Student: How does an antibody grip a site where greasy side chains lie beside acidic ones and exposed backbone? The target is 50S ribosomal protein L23.

Its sequence: MNPYIIRKPVITEKSLLLAQTQNKYIFEVDKLANKDQIKDAIQEFFSVEVKNVNTIRRNRTTKRTGKKRTVTVVPQVKKAIVQLKEGHKIEMFDFNPNEGK

The starting Fv, numbered sequentially along each chain: VH: DVQLQESGPSLVKPSQTLSLTCSVTGDSKSIGQLSWIRKFPGNRLEYMGYVNIFEYAIYNPSLKSRISITRDTSKNQYYLDLNSVTTEDTATYYCANRSLQYWGQGTLVTVSA VL: DIVLTQSPATLSVTPGNSVSLSCRASQSVYSNLHWYQQKSHESPRLLIKYADKLMSGIPSRFSGSGSGTDFTLSINSVETEDFGMYFCQQKSSYPITFGGGTKLEIK

In silico complex, binder last:
Amino acid sequence: MNPYIIRKPVITEKSLLLAQTQNKYIFEVDKLANKDQIKDAIQEFFSVEVKNVNTIRRNRTTKRTGKKRTVTVVPQVKKAIVQLKEGHKIEMFDFNPNEGK
Amino acid sequence: DVQLQESGPSLVKPSQTLSLTCSVTGDSKSIGQLSWIRKFPGNRLEYMGYVNIFEYAIYNPSLKSRISITRDTSKNQYYLDLNSVTTEDTATYYCANRSLQYWGQGTLVTVSA
Amino acid sequence: DIVLTQSPATLSVTPGNSVSLSCRASQSVYSNLHWYQQKSHESPRLLIKYADKLMSGIPSRFSGSGSGTDFTLSINSVETEDFGMYFCQQKSSYPITFGGGTKLEIK
């Protein structure tokens, strides 16, 4: 199992609500990881059973910025939306927004 | 194989902080997340909380104001601090992985004047 | 918190006989219910995960069943090494909780 597959949790108001309402959790993952590798890593690290994994990948892009319109490379970011089976949760996403300080 | 070992004082005075260390040896990468559990006299088990690979700590609400769980990955060590202890905190303290499959041997901590 | 009620509190059995231990949850834990054995002066030992999945190295005389709120640990032909405490544990809702235990003792 590759310990670098799951890079960090994506923690935003939207992602916390998604976890609370749909049991789906968003992580930034290694850009080379496939869905099966992501599923296995989540199940092992968090001791949960995964129902489904969807991935979102932003292709490498360029843009021009500044007065000289210099080309800037926007790096690829891969995210995974991991849905858990019923009766499974990842608690670091499970907090009340009204208490969330 | 993975091995877990608790260490720390066996006697703590009321109002002090109980501090324990869990040392992980063997295949330490397989642990990922580490939990603390305690067993009271009379065989009641209480899950205290865990710290995950991203260093987020999740605590039992009954202990939230008093508990801290931290890790030092360079030493493969995990720490429990429980503040303002009373005699009701007398228990055998265990560390275990997130799935509660691998447990330390346990350490009895007595809180007494 | 989800309360797990184990019954009976104490179960006396002659080696060779079969027994069933009950765990009832105060609300559905789906199949996220696990069984542990703890002998005197030892750490808990995971026997069964997810209601019915026997852990590697655990004798096949142990089995689990149930879902939702009612769960059973069965031991077919109890051996002398099986005496001790048995706990159920749920991980469906935080905090993780344990049952009060069933003591299996020699009759």

Tutor: It has to cover the hydrophobic surface while giving polar groups partners to replace water. At the start, heavy-chain Ile53, Phe54 and Tyr56 cover the target's patch around Phe45, Phe46 and Met92. Heavy-chain Tyr50 and Arg98 engage target Glu91, while the light chain meets the loops around target Ser47 and Gly87. From here, residues without a chain label are the target's. All structures and outcomes are computed, with no measured affinities behind them.

Student: What does light-chain I96Y do in CDR-L3?

Tutor: It is predicted to impair binding severely. The isoleucine has no steady target contact, and with tyrosine the antibody cannot be placed reliably. Contacts don't explain this, though the larger ring may disturb neighboring loops. The starting design remains the template, our best so far.

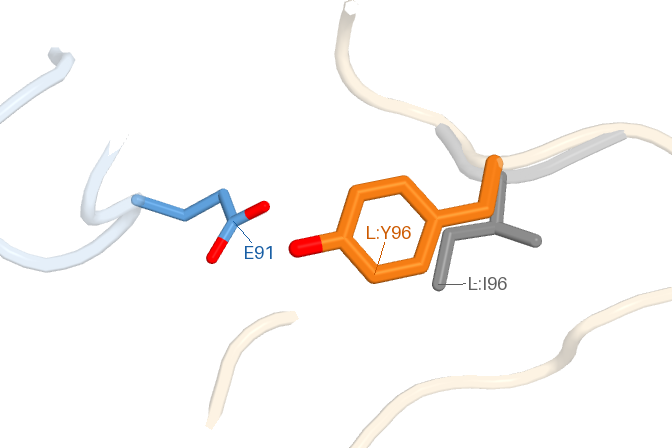
Light-chain I96Y is overlaid on the template's pose near Glu91, with the old side chain gray, the new one orange and target residues blue. The close-ups each come from a single predicted structure, whose polar contacts are dashed; some don't hold up in repeat predictions, and the text doesn't count them.

Student: And light-chain S31N, in CDR-L1?

Tutor: This candidate is predicted to improve binding. Serine has no steady partner, whereas asparagine hydrogen-bonds to Glu49 and His88. Its longer side chain, able to donate and accept hydrogen bonds, seems suited to bridging these two target loops. The substitution joins the template.

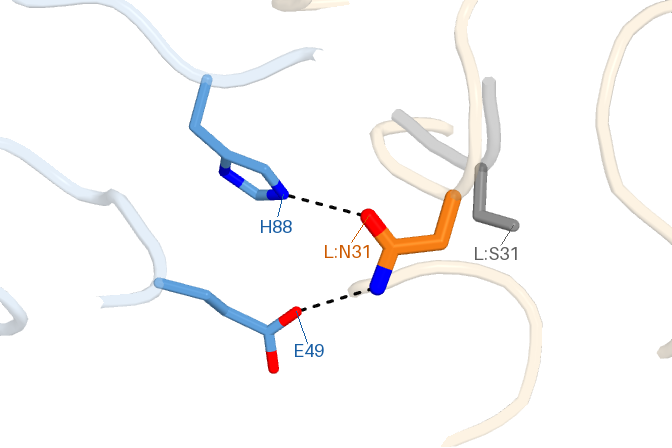
Light-chain S31N is shown with Glu49 and His88.

Student: What about light-chain N32Y with light-chain Y94H?

Tutor: Together they are predicted to impair binding greatly. In the template, light-chain Asn32 hydrogen-bonds to the Gly87 backbone and rests against His88, while light-chain Tyr94 lies against Glu91. The candidate has no dependable pose. A bulky ring replacing the amide could be responsible, but neither substitution is isolated, and both are dropped.

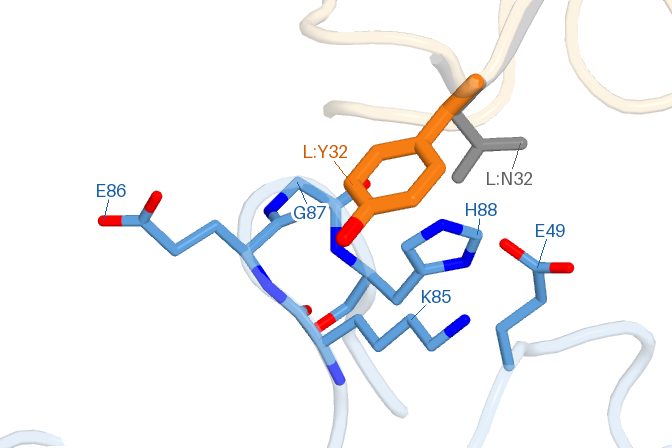
Light-chain N32Y is overlaid on the template's pose near Glu49, Gly87 and His88.

Student: Suppose we combine heavy-chain Y56R and light-chain Y30N?

Tutor: That is predicted to impair binding sharply, so the template stands. Heavy-chain Tyr56 lies against Met92 and Phe95, whereas arginine finds no lasting contact. At light-chain position 30, either residue touches Glu86 and Gly87. Lost aromatic packing is a plausible cause, though the pairing leaves that unproven.

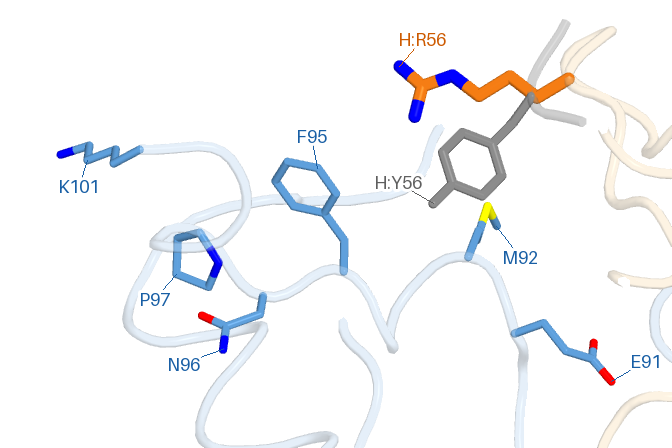
Heavy-chain Y56R is shown with Glu91, Met92 and Phe95.

Student: How do heavy-chain R98A and light-chain Y94S fare?

Tutor: They are predicted to improve binding greatly, and both enter the template. The CDR-H3 arginine gives up its salt bridge to Glu91, leaving an alanine that only grazes Glu44 through Ser47. In CDR-L3, the tyrosine against Glu91 becomes a serine that just brushes it and Lys89. Meanwhile, light-chain Lys91 gains a hydrogen bond to the Phe46 backbone. Perhaps removing bulk lets the surfaces settle together, outweighing the salt bridge, but neither substitution can take the credit alone.

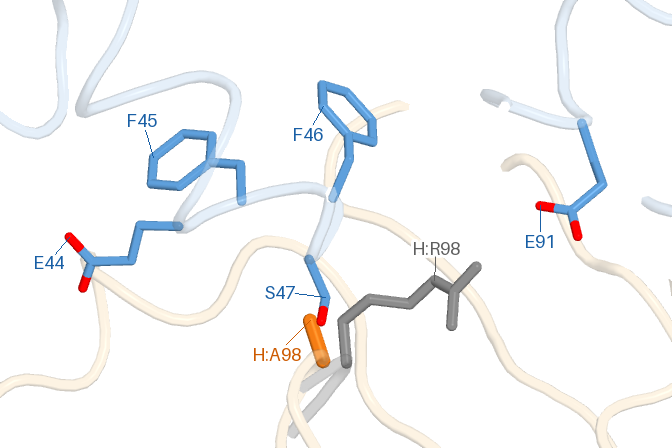
Heavy-chain R98A is shown with Glu44 through Ser47 and Glu91.

Student: What happens with heavy-chain I58K and light-chain N32L?

Tutor: The pair is predicted to impair binding badly and is discarded. Lysine keeps isoleucine's contact with Glu91 and adds a salt bridge. Leucine touches Gly87 and His88, but its side chain cannot make asparagine's hydrogen bond to the backbone. The pose shifts: light-chain Asn31 loses its bond to His88, light-chain Ser92 its bond to Gly87, and heavy-chain Gln33 its contact with Phe46. That network apparently matters more than the new charge pair.

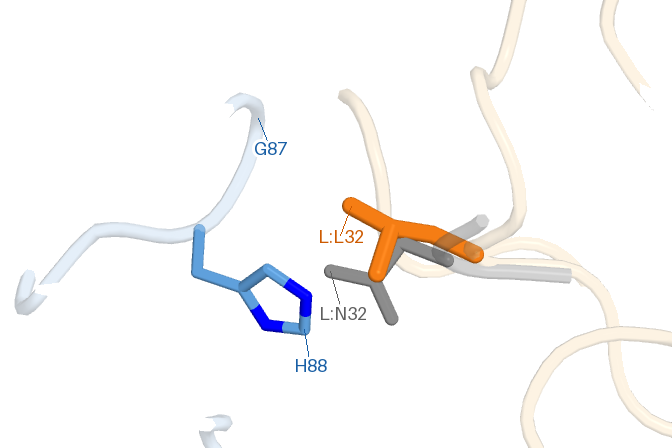
Light-chain N32L is shown with Gly87 and His88.

Student: And heavy-chain I53V with heavy-chain Y59K, both in CDR-H2?

Tutor: Predicted binding is about the same, so neither is kept. Valine covers Phe45 as isoleucine does. Lysine, replacing a tyrosine without steady contacts, reaches Gly100 and Lys101 and hydrogen-bonds to the latter's backbone. The target's tail may be too mobile to reward this.

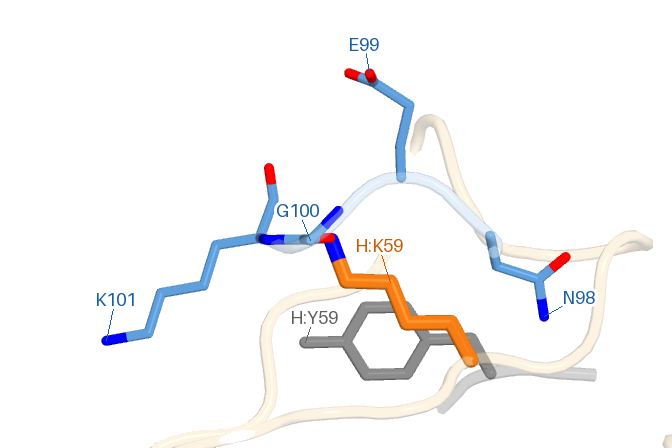
Heavy-chain Y59K is shown with Asn98 through Lys101.

Student: What about heavy-chain A57V, in the same loop?

Tutor: It is predicted to leave binding essentially unchanged. Neither side chain holds a target contact, so the added hydrophobic surface presumably has nothing to cover. Alanine stays.

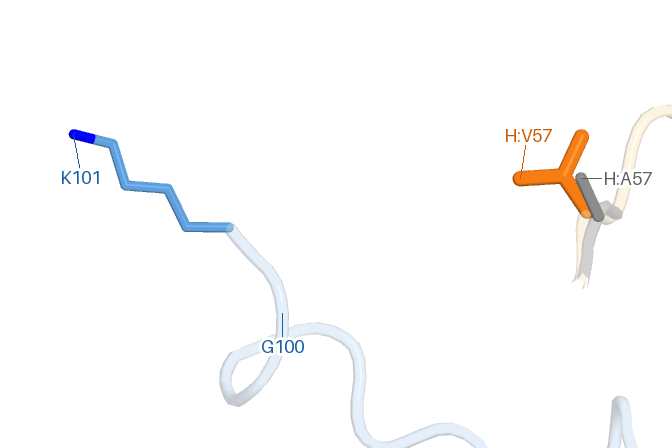
Heavy-chain A57V is shown with Gly100 and Lys101.

Student: How does heavy-chain S30R do in CDR-H1?

Tutor: Expected binding hardly moves. Serine only skims Glu44 and Phe45, while arginine forms a salt bridge with Glu44. The attraction may merely repay the cost of shedding water and ordering a long side chain. The template keeps serine.

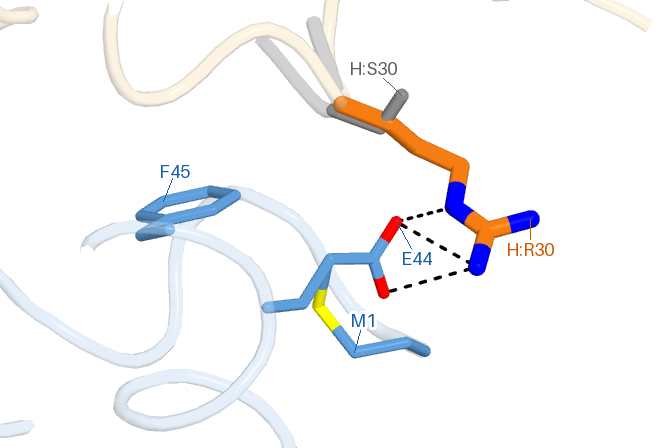
Heavy-chain S30R is shown with Met1, Glu44 and Phe45.

Student: And light-chain S92Q, in CDR-L3?

Tutor: Glutamine is predicted to impair binding and is not adopted. Serine hydrogen-bonds to the Gly87 backbone, while glutamine simply leans against that residue. Both are polar, so reach and geometry probably make the difference.

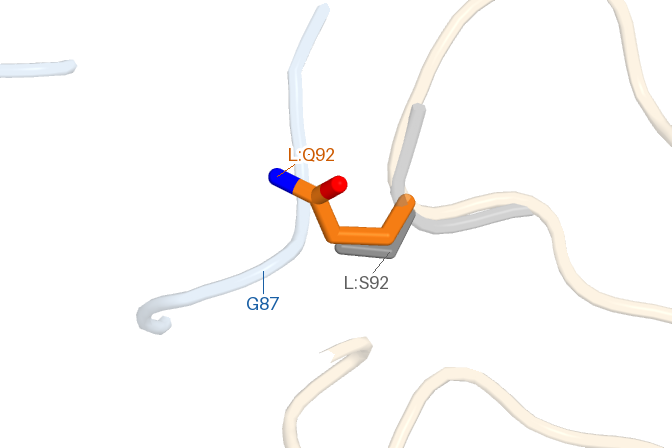
Light-chain S92Q is shown with Gly87.

Student: What if heavy-chain K29S accompanies heavy-chain S30R?

Tutor: Modelled binding stays level, and the template is unchanged. Serine touches Pro3 just as lysine does, suggesting that this contact needs no long, charged side chain. Arginine lies against Glu44 and again forms the salt bridge.

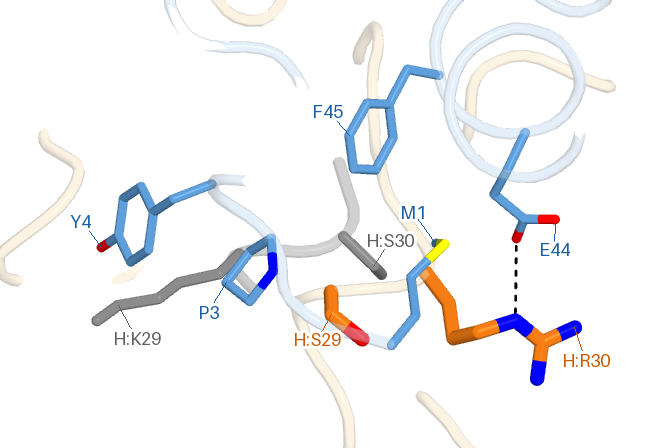
Heavy-chain K29S and S30R are shown with Pro3, Tyr4, Glu44 and Phe45.

Student: And heavy-chain S30R with heavy-chain G32A?

Tutor: No appreciable change in binding is predicted, and neither carries forward. Arginine pairs with Glu44, and alanine rests on Phe45, which glycine scarcely reaches. Heavy-chain Lys29 gains contact with Tyr4, but heavy-chain Gln33 loses Phe46, so the changes may cancel.

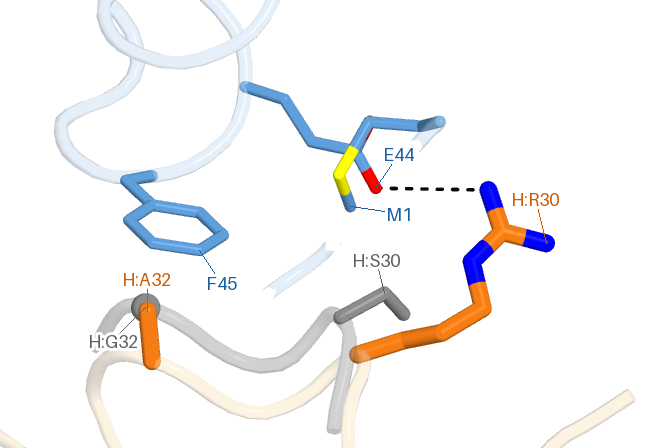
Heavy-chain S30R and G32A are shown with Met1, Glu44 and Phe45.

Student: How about heavy-chain S30R with heavy-chain I58K?

Tutor: This candidate is predicted to bind much like the template, which stays. The new side chains form salt bridges to Glu44 and Glu91, respectively. Light-chain Ser94 gains a hydrogen bond to Glu91, while light-chain Ser92 loses its bond to Gly87. Since the lysine is tolerated here, light-chain N32L looks the likelier culprit in the earlier pair.

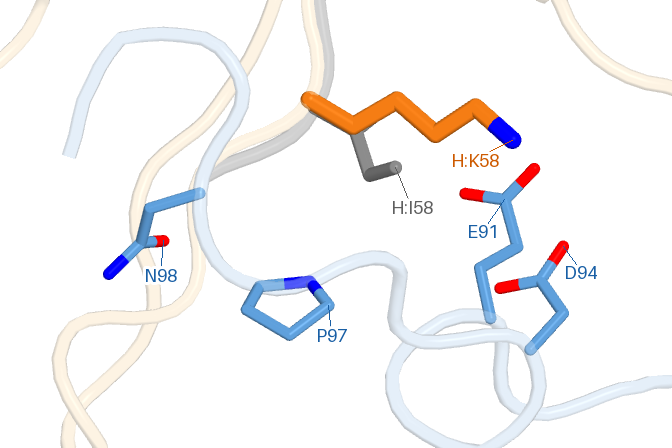
Heavy-chain I58K is shown with Glu91, Asp94, Pro97 and Asn98.

Student: What does heavy-chain E55D do in CDR-H2?

Tutor: It makes little difference to predicted binding. The charge is preserved, and neither acid steadily engages the target. Neighboring heavy-chain Tyr56 picks up contact with Phe95, without evident benefit. Glutamate remains.

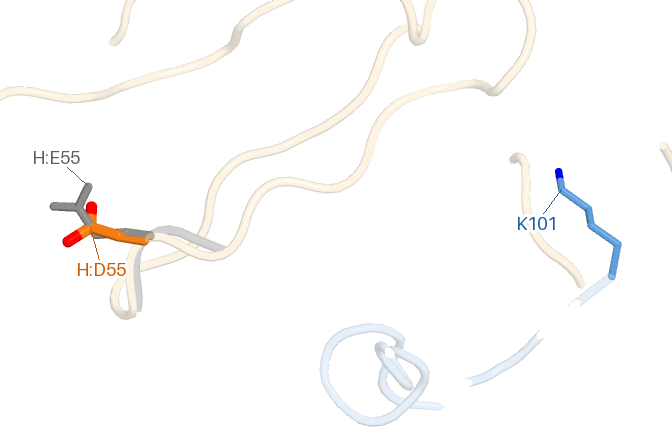
Heavy-chain E55D is shown with Lys101.

Student: And heavy-chain G32N, in CDR-H1?

Tutor: Binding is predicted to hold roughly steady, so glycine stays. Asparagine makes fuller contact with Phe45, and heavy-chain Phe54 trades Phe46 for Phe45. Heavy-chain Lys29 loses Pro3, and heavy-chain Gln33 loses Phe46. Packing seems merely redistributed.

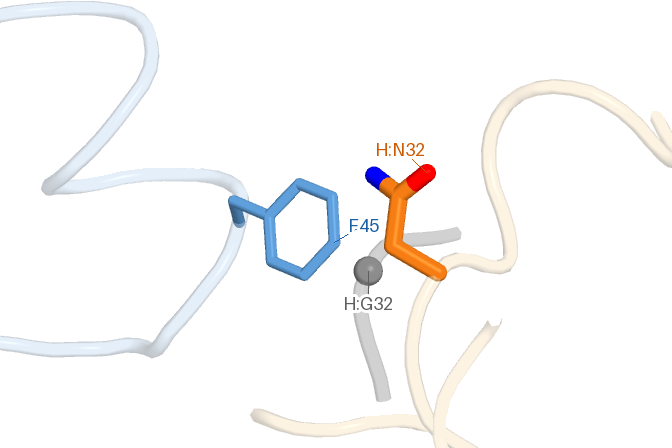
Heavy-chain G32N is shown with Phe45.

Student: What about light-chain S93Y, in CDR-L3?

Tutor: The prediction is for much the same binding, and serine is retained. Despite its size, tyrosine only grazes Lys89, as serine does. Light-chain Ser94 gains a hydrogen bond to Glu91, possibly offset by light-chain Lys91 losing its packing against Ser47.

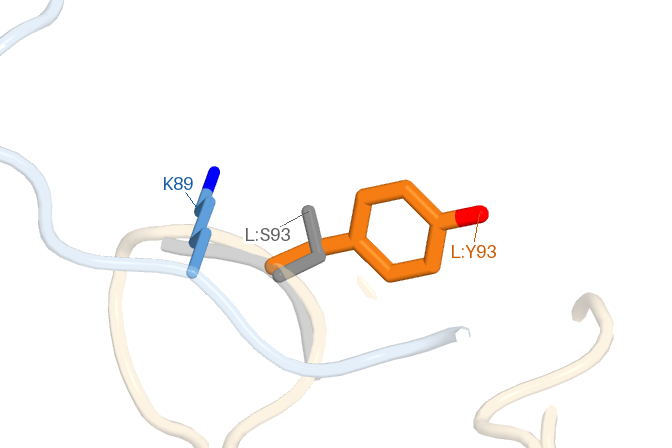
Light-chain S93Y is shown with Lys89.

Student: Which design comes out best overall?

Tutor: The one carrying light-chain S31N, heavy-chain R98A and light-chain Y94S. That combination is predicted to improve binding greatly over the start, with a confidently modelled interface.

Its sequence: VH: DVQLQESGPSLVKPSQTLSLTCSVTGDSKSIGQLSWIRKFPGNRLEYMGYVNIFEYAIYNPSLKSRISITRDTSKNQYYLDLNSVTTEDTATYYCANASLQYWGQGTLVTVSA VL: DIVLTQSPATLSVTPGNSVSLSCRASQSVYNNLHWYQQKSHESPRLLIKYADKLMSGIPSRFSGSGSGTDFTLSINSVETEDFGMYFCQQKSSSPITFGGGTKLEIK

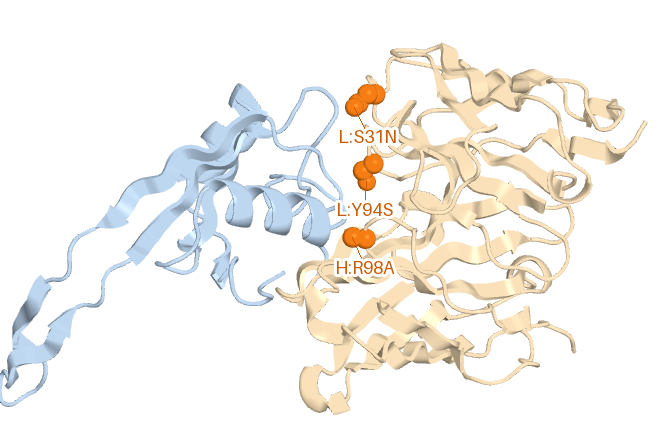
The final complex shows the target in pale blue and the binder in pale orange, with side chains that differ from the start as orange spheres.

Student: So what does this target want from a binder?

Tutor: On the hydrophobic patch, the predictions favor a design with aromatic and aliphatic cover: heavy-chain Phe54 against Pro9, Phe46 and Met92, heavy-chain Tyr56 against Glu91 and Met92, and a branched side chain at heavy-chain position 53 against Phe45. Heavy-chain Tyr50 supplies a hydrogen bond to Glu91.

Along the polar loops, they favor hydrogen-bonding groups of suitable reach. Light-chain Asn31 bridges Glu49 and His88, light-chain Asn32 and Ser92 hold the Gly87 backbone, and light-chain Tyr50 and Lys91 engage the backbone from Phe46 to Val48. Small residues at heavy-chain position 98 and light-chain position 94 are favored as a pair.

They argue against tyrosine at light-chain position 96 and glutamine at light-chain position 92. Less certainly, because those substitutions come paired, they disfavor replacing light-chain Asn32 with something bulky or greasy, or heavy-chain Tyr56 with arginine. Extra salt bridges to Glu44 or Glu91 bring no predicted gain, so close fit and well-placed hydrogen bonds appear to count for more here than added charge.